The site on this metalloprotease TldD/E N-terminal domain-containing protein poses a mixed chemical problem. Its strands present aromatic and aliphatic side chains among polar ones, with acids and arginines on the helices and loops nearby. An antibody Fv has to cover the greasy parts without stranding the charges.

Target: MRESPVSAARTAIGDHLRSLVYFTANGHDQIYLRSDLERGADVDRSAENERLGFPSMAAYGDSELGDYRFTVRAFSRGYVVRVIAGDRGAFATTDEMPISEFEEVATAIEKVLEEAR

Starting Fv: VH: QVQLQQSGPRLVRPSQTLSLTCAISGDSDDDEIQFWSWIRQSPSRGLEWLGRTYYDDEWKNDYAVSVKSRITVNPDTSRNQFTLQLNSVTPEDTALYYCAREKPIGFYEVTKVFAYWGQGTLVTVSS VL: QSALTQPASVSGSPGQSITISCTGTSSDGRLGGFVNWYQQHPDKAPKVLLYENNQRPSGVSSRFSGSKSGNTASLTISGLQAEDQADYHCSSKPDTHTWVFGGGTKLTVL

The predicted pose of the binder on its target:
Amino acid sequence: MRESPVSAARTAIGDHLRSLVYFTANGHDQIYLRSDLERGADVDRSAENERLGFPSMAAYGDSELGDYRFTVRAFSRGYVVRVIAGDRGAFATTDEMPISEFEEVATAIEKVLEEAR
Amino acid sequence: QVQLQQSGPRLVRPSQTLSLTCAISGDSDDDEIQFWSWIRQSPSRGLEWLGRTYYDDEWKNDYAVSVKSRITVNPDTSRNQFTLQLNSVTPEDTALYYCAREKPIGFYEVTKVFAYWGQGTLVTVSS
Amino acid sequence: QSALTQPASVSGSPGQSITISCTGTSSDGRLGGFVNWYQQHPDKAPKVLLYENNQRPSGVSSRFSGSKSGNTASLTISGLQAEDQADYHCSSKPDTHTWVFGGGTKLTVL
Repeated sequence: MRESPVSAARTAIGDHLRSLVYFTANGHDQIYLRSDLERGADVDRSAENERLGFPSMAAYGDSELGDYRFTVRAFSRGYVVRVIAGDRGAFATTDEMPISEFEEVATAIEKVLEEAR
Repeated sequence: QVQLQQSGPRLVRPSQTLSLTCAISGDSDDDEIQFWSWIRQSPSRGLEWLGRTYYDDEWKNDYAVSVKSRITVNPDTSRNQFTLQLNSVTPEDTALYYCAREKPIGFYEVTKVFAYWGQGTLVTVSS
Repeated sequence: QSALTQPASVSGSPGQSITISCTGTSSDGRLGGFVNWYQQHPDKAPKVLLYENNQRPSGVSSRFSGSKSGNTASLTISGLQAEDQADYHCSSKPDTHTWVFGGGTKLTVL
């Protein structure tokens, strides 16, 4: 039985999860938006920006730090946590949350993306 | 394989309520959330998604803004059905009505499409 | 009217290629997300033709291809055949909760 990306992210960080966007090099789909929020005008722009992770990962292959895991972007009122696995990715937007939860939500999302098949 | 069979009247008078039923048969694919939608089609407007119902800890609905004030989509789990009610109809609601199921598709099964459709019911709204 | 604009009709001869466009009607580029395409023969329900802009489900001919650039998605049918005569619909999700469709394009194969 496969767990959905939304279910995995909600289990990891609960009500801190604001939204979740699934993307590839060619497009995106906002697959979760918390009920108290409205879709922002900048979702398309954010997805385009996060897709830049695909070429940047390719440019830094063979890093001495090992393989890419995830990206966090910090804002005054929340975070973006982005994961890329192969030719697909997802990014979550979150409320303020403890630093320990960044890895939990990233790992939960990564596991689901890698289990697709 | 999931099959959708529609039923309901083909003629409705203006100001009345249009009611249609969609019966679901066949095995469910798995434990994913199932989205059950109503879509209508007319020559002037093409396909128009109206709304859906789905279960996520409780039954929930999403409706198109254009019909949100008049529409209700209800599940009937005891009969394995779901229904459309559209209140205060006018001749502009004349259309071919479909029920449909959203389903994840592709290798990663994240993107959804309308994979299963009922046979369609042409509803005419006139006096 | 439809949130996505498609030409009302297109035509082509057997063996030719044709392209059907699908353009978002919002100035803020609502077609940034994935676009799906459906094929609908007369008196039949629509059938999924492409998803995620250009991905073909099992059983769909490689003669059908898709692309997206900016606010416009395109469906291209190469090697046109008589059986391709049908209506074609694009669809997208403007948000998590709703779907929109284009007005539909009638393809005539002459």

Every structure here is a model, and every effect on binding is computed from those models rather than measured. Numbering is sequential along each chain. Antibody residues are labelled heavy or light, and the rest are the target's.

Seemingly, the mutant with light F34H and light P94S has about the same predicted affinity as the start. In CDR-L1, light His34 lies against Tyr22, Thr24 and Gly27 through Asp29, as the phenylalanine does. It keeps the backbone hydrogen bond with His28 and adds bonds to Thr24, Asp29 and the Gly27 backbone. In CDR-L3, light Ser94 loses the proline's backbone bond to Arg39. Gains and losses may cancel, and the start remains the current lead.

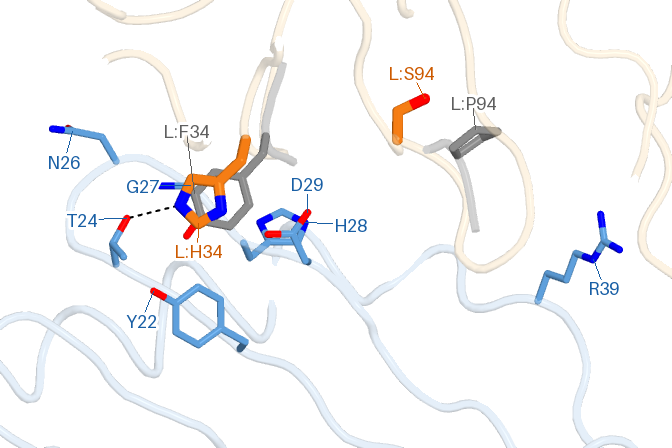
Light F34H and light P94S with Tyr22, Thr24, His28, Asp29 and Arg39, showing old side chains in gray, new ones in orange and target residues in blue. In every panel, a dashed line is a polar contact in that particular model; some don't hold up in repeat predictions, and the text doesn't count them.

In terms of predicted binding, heavy D56Y with light F34Y is a long step backward. Heavy Asp56, in CDR-H2, has no stable target contact, whereas light Phe34 sits closely against the target and may lack room for a hydroxyl. The mutant cannot be placed reliably, though, and either swap could be responsible.

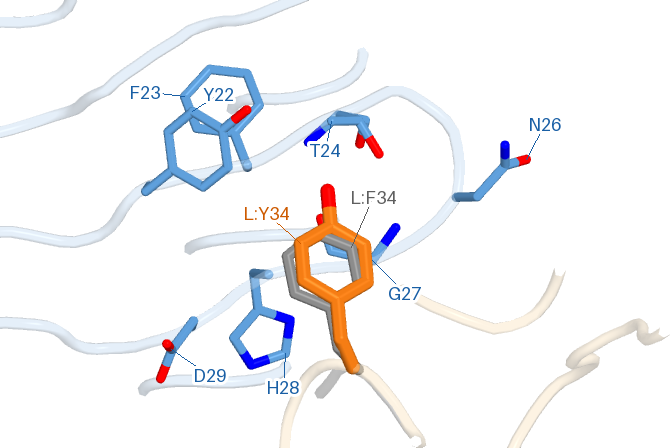
Light F34Y laid onto the earlier design's pose, beside Tyr22, Thr24 and Asn26 through Asp29.

For heavy D56Y with heavy V110Y, computed binding is far lower. Heavy Val110, in CDR-H3, rests on Tyr22 and Ile31, and tyrosine brings both bulk and polarity to that hydrophobic patch. With no trustworthy pose, and heavy D56Y present again, the cause stays open.

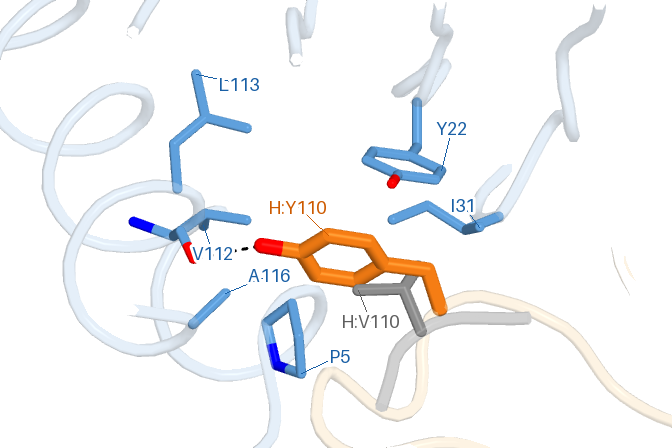
Heavy V110Y among Pro5, Tyr22, Ile31, Val112 and Leu113.

The short version for heavy Y108M with heavy V110Y: likely worse binding. Heavy Tyr108 hydrogen-bonds to Arg88 and leans on it and Ala116. Methionine offers neither ring nor hydroxyl, but the complex is too uncertain to show its contacts, and the neighbouring tyrosine swap may contribute.

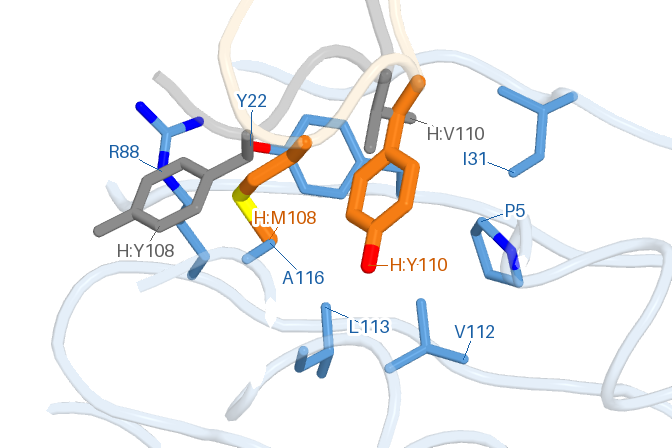
Heavy Y108M and heavy V110Y with Tyr22, Ile31, Arg88 and Ala116.

Predicted binding after light E52D: sharply reduced, tentatively. Light Glu52, in CDR-L2, only grazes Tyr22, and aspartate keeps the charge on a shorter side chain. Yet no dependable pose emerges. The contacts do not explain so large a loss.

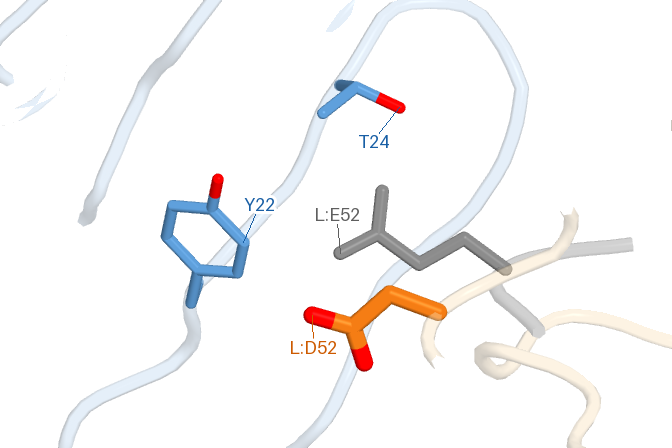
Light E52D near Tyr22 and Thr24.

The mutant with heavy Y108F and heavy V110F seemingly matches the current lead in predicted affinity. Heavy Phe108 gives up the hydrogen bond to Arg88 but still lies against it and Ala116, and reaches Arg117. Heavy Phe110 keeps Tyr22 and trades Ile31 for Pro5, Val112, Leu113 and Ala116. A ring can evidently fit here, so size alone is an unlikely explanation for the heavy V110Y results. Neither swap is kept.

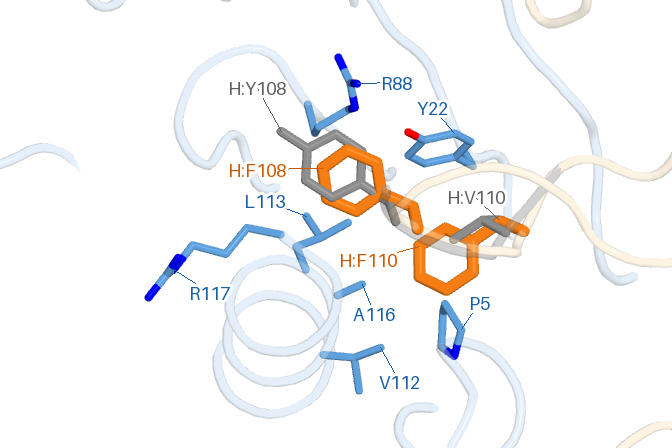
Heavy Y108F and heavy V110F with Tyr22, Arg88, Val112, Leu113 and Ala116.

In terms of modelled binding, light F34K is a major step backward. Lysine replaces the flat ring lying across Tyr22, Thr24 and Gly27 through Asp29 with a flexible, charged chain, and the Fv finds no convincing placement. Since this swap comes alone, it suggests that the surface needs ring packing more than a charge partner for Asp29.

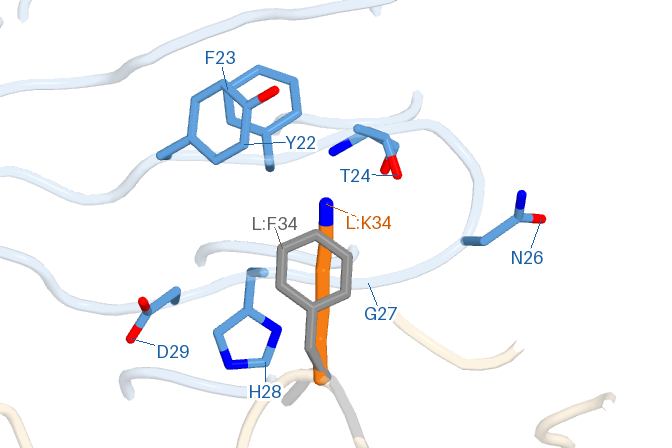
Light F34K laid onto the earlier design's pose, with Tyr22, Thr24, His28 and Asp29.

For light K93H, predicted binding is about steady. Light Lys93, in CDR-L3, forms a salt bridge with Asp29, which histidine merely brushes. Nearby, light Thr96 trades its hydrogen bonds to Gln30 for packing. The salt bridge looks dispensable, and the current lead is unchanged.

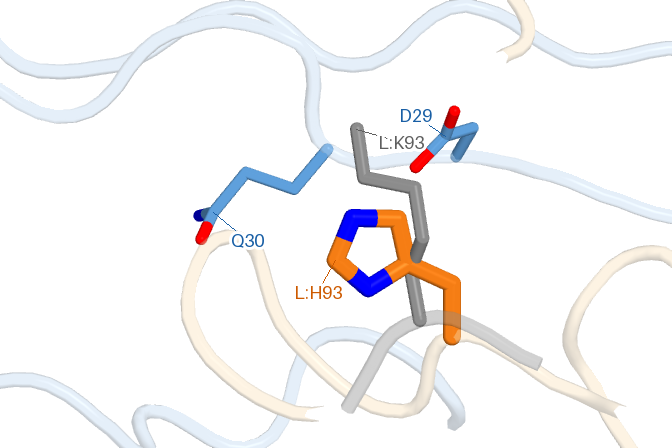
Light K93H beside Asp29 and Gln30.

The short version for light G32S with light T96R: better binding is expected. Light Ser32 keeps the glycine's backbone bond to His28, adds another to Arg51, touches Asp44 and hydrogen-bonds to Glu48, tying CDR-L1 to a helix. Light Arg96 gives up the threonine's bonds to Gln30 but lies along the strand from Gln30 to Leu33 and bonds to the Ile31 backbone. Arg39 also changes partners, gaining a salt bridge with heavy Asp62. Neither swap can be credited alone, and the pair becomes the current lead.

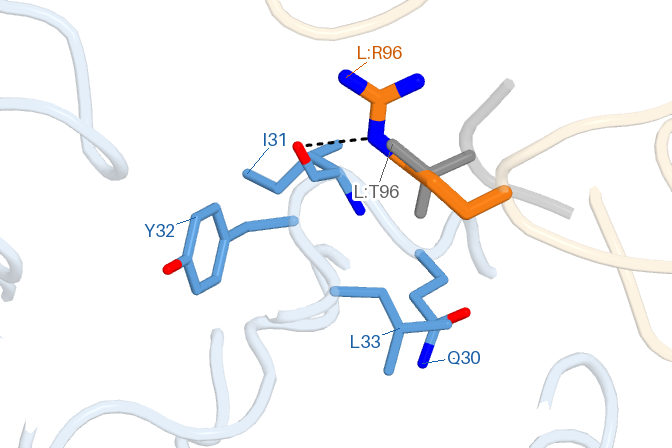
Light T96R along Gln30, Ile31, Tyr32 and Leu33.

Computed binding after light R96I: improved, tentatively. Isoleucine covers the same stretch from Gln30 to Leu33 without the arginine's charge or its bond to the Ile31 backbone. This largely hydrophobic strand probably rewards compact nonpolar packing more than that bond. Light Ile96 joins light Ser32 in the current lead.

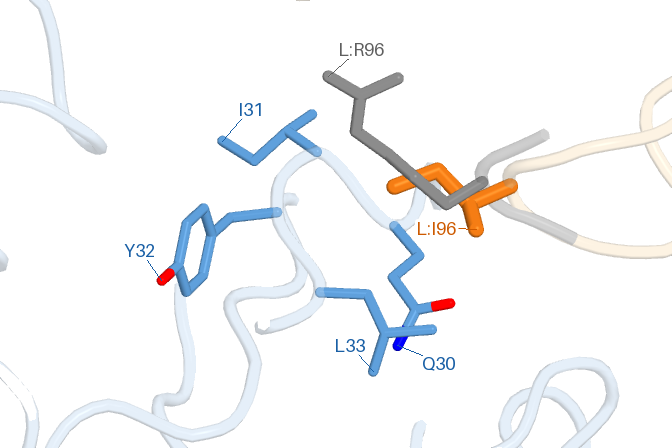
Light R96I against Gln30 through Leu33.

Seemingly, the mutant with light N53T and light H97T has higher predicted affinity than the current lead. In CDR-L2, light Thr53 preserves the asparagine's bond to the Asn26 backbone and adds packing there. In CDR-L3, light His97 scarcely reaches Leu33, whereas light Thr97 both touches Arg39 and hydrogen-bonds to it. Threonine's hydroxyl and methyl plausibly suit both polar edges. The swaps go forward together, their separate shares unknown.

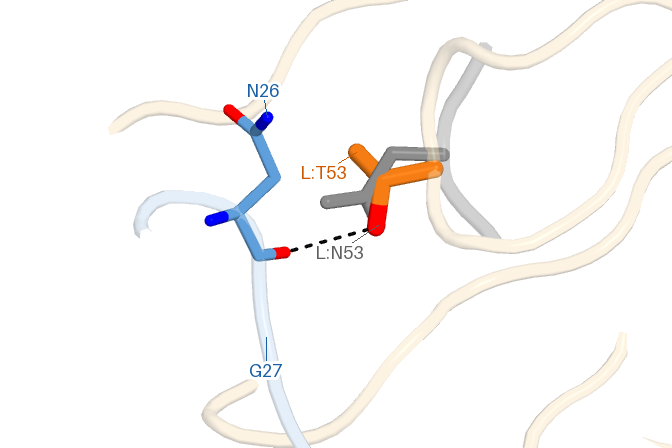
Light N53T beside Asn26 and Gly27.

In terms of expected binding, light S32T with light I96Q is a large step backward. Light Thr32 retains the backbone bonds, but its side-chain bond moves from Glu48 to Asp44. Light Gln96 only skims Gln30 through Leu33 and Arg39, all of which the isoleucine packs against. That lost packing is a plausible cause, although the threonine may share the blame.

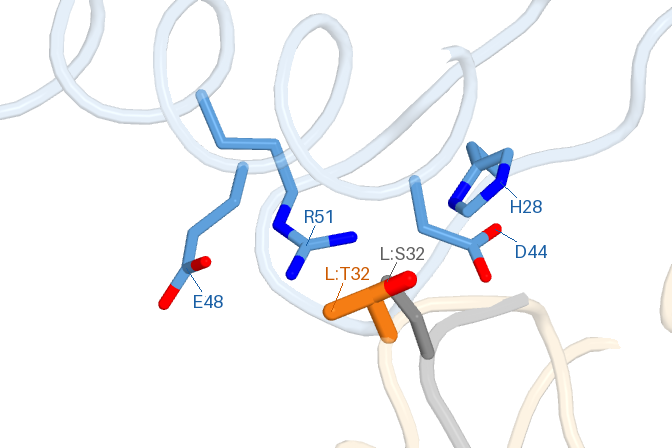
Light S32T with His28, Asp44, Glu48 and Arg51.

For heavy D31Q with light R30H, modelled binding is roughly steady. Heavy position 31, in CDR-H1, hardly meets Met1 with either side chain. In CDR-L1, light His30 loses the arginine's salt bridge to Glu48 and makes only glancing contact with it and Asp44. This bridge may also be worth little, and neither swap is carried forward.

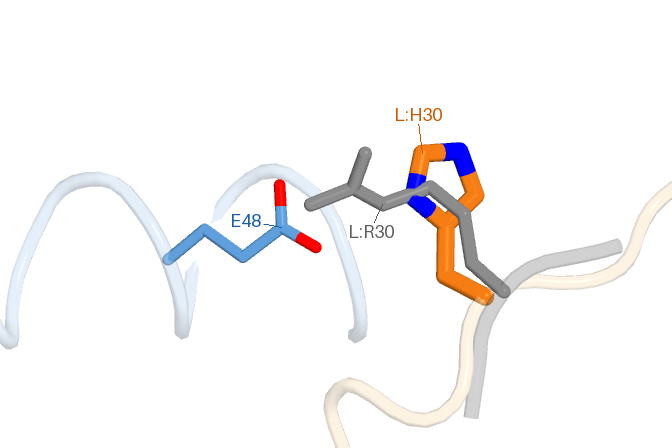
Light R30H near Glu48.

The short version for light I96L: the prediction is worse binding. Leucine holds Ile31 and Tyr32 but lets go of Gln30, Leu33 and Arg39. The two isomers are similarly hydrophobic, so shape probably matters, with isoleucine's branch near the backbone fitting this strand better.

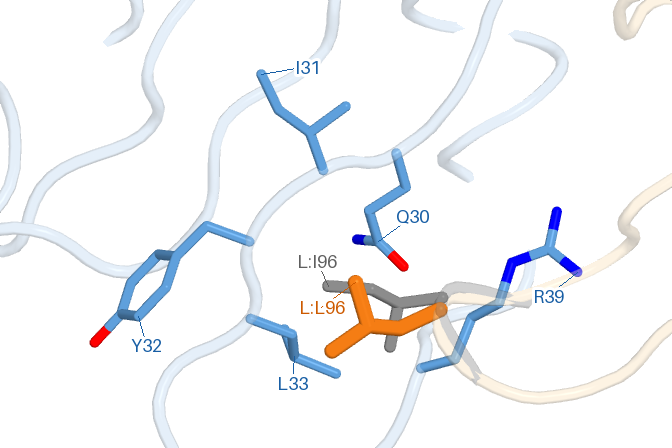
Light I96L with Gln30 through Leu33 and Arg39.

Predicted binding after light F34T with light T97W: greatly reduced, tentatively. Threonine is too small to reproduce the broad footprint of light Phe34, and tryptophan puts a bulky ring where light Thr97 bonds to Arg39. The complex cannot be modelled with confidence, so either or both may be at fault.

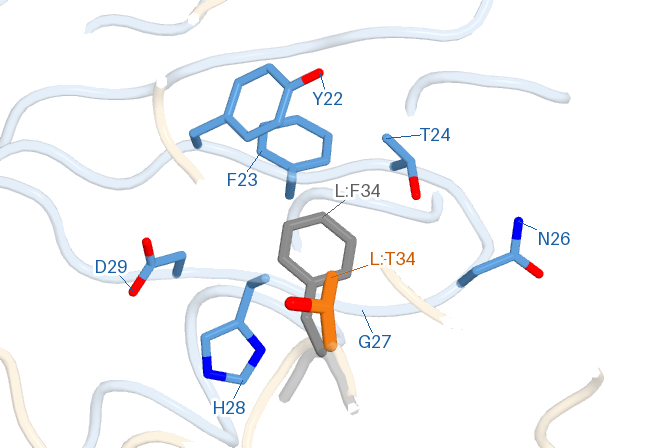
Light F34T laid onto the earlier design's pose, with Tyr22 through Thr24 and Asn26 through Asp29.

The best design of the series carries light G32S, N53T, T96I and H97T, with the heavy chain unchanged. Its interface is confidently modelled, and it is predicted to bind far better than the start.

Its sequence: VH: QVQLQQSGPRLVRPSQTLSLTCAISGDSDDDEIQFWSWIRQSPSRGLEWLGRTYYDDEWKNDYAVSVKSRITVNPDTSRNQFTLQLNSVTPEDTALYYCAREKPIGFYEVTKVFAYWGQGTLVTVSS VL: QSALTQPASVSGSPGQSITISCTGTSSDGRLSGFVNWYQQHPDKAPKVLLYETNQRPSGVSSRFSGSKSGNTASLTISGLQAEDQADYHCSSKPDITTWVFGGGTKLTVL

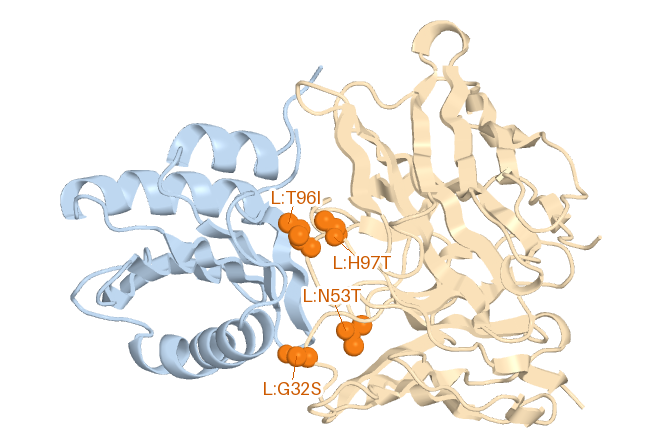
The whole final complex, with the target in pale blue, the Fv in pale orange and side chains that differ from the start as orange spheres.

The predictions favor a binder that packs closely on this target's strands. Light 34 wants a flat ring over Tyr22 through Asp29 and a backbone bond to His28; phenylalanine serves, and histidine appears tolerated. Light 96 does best with isoleucine along Gln30 through Leu33. Around these, small hydroxyl side chains are favored, though tested only in pairs: serine at light 32 toward Glu48, and threonines at light 53 and 97 toward Asn26 and Arg39. CDR-H3 completes the interface with an aromatic at heavy 108 against Arg88 and valine or phenylalanine at heavy 110 against Tyr22.

The salt bridges from light 30 and 93 seem optional, but light Glu52 is best left unshortened. The predictions argue against lysine at light 34 and leucine or arginine in place of light Ile96. Less certainly, because the swaps come in pairs, they also disfavor tyrosine or threonine at light 34, glutamine at light 96, tryptophan at light 97, and tyrosine at heavy 56 or 110.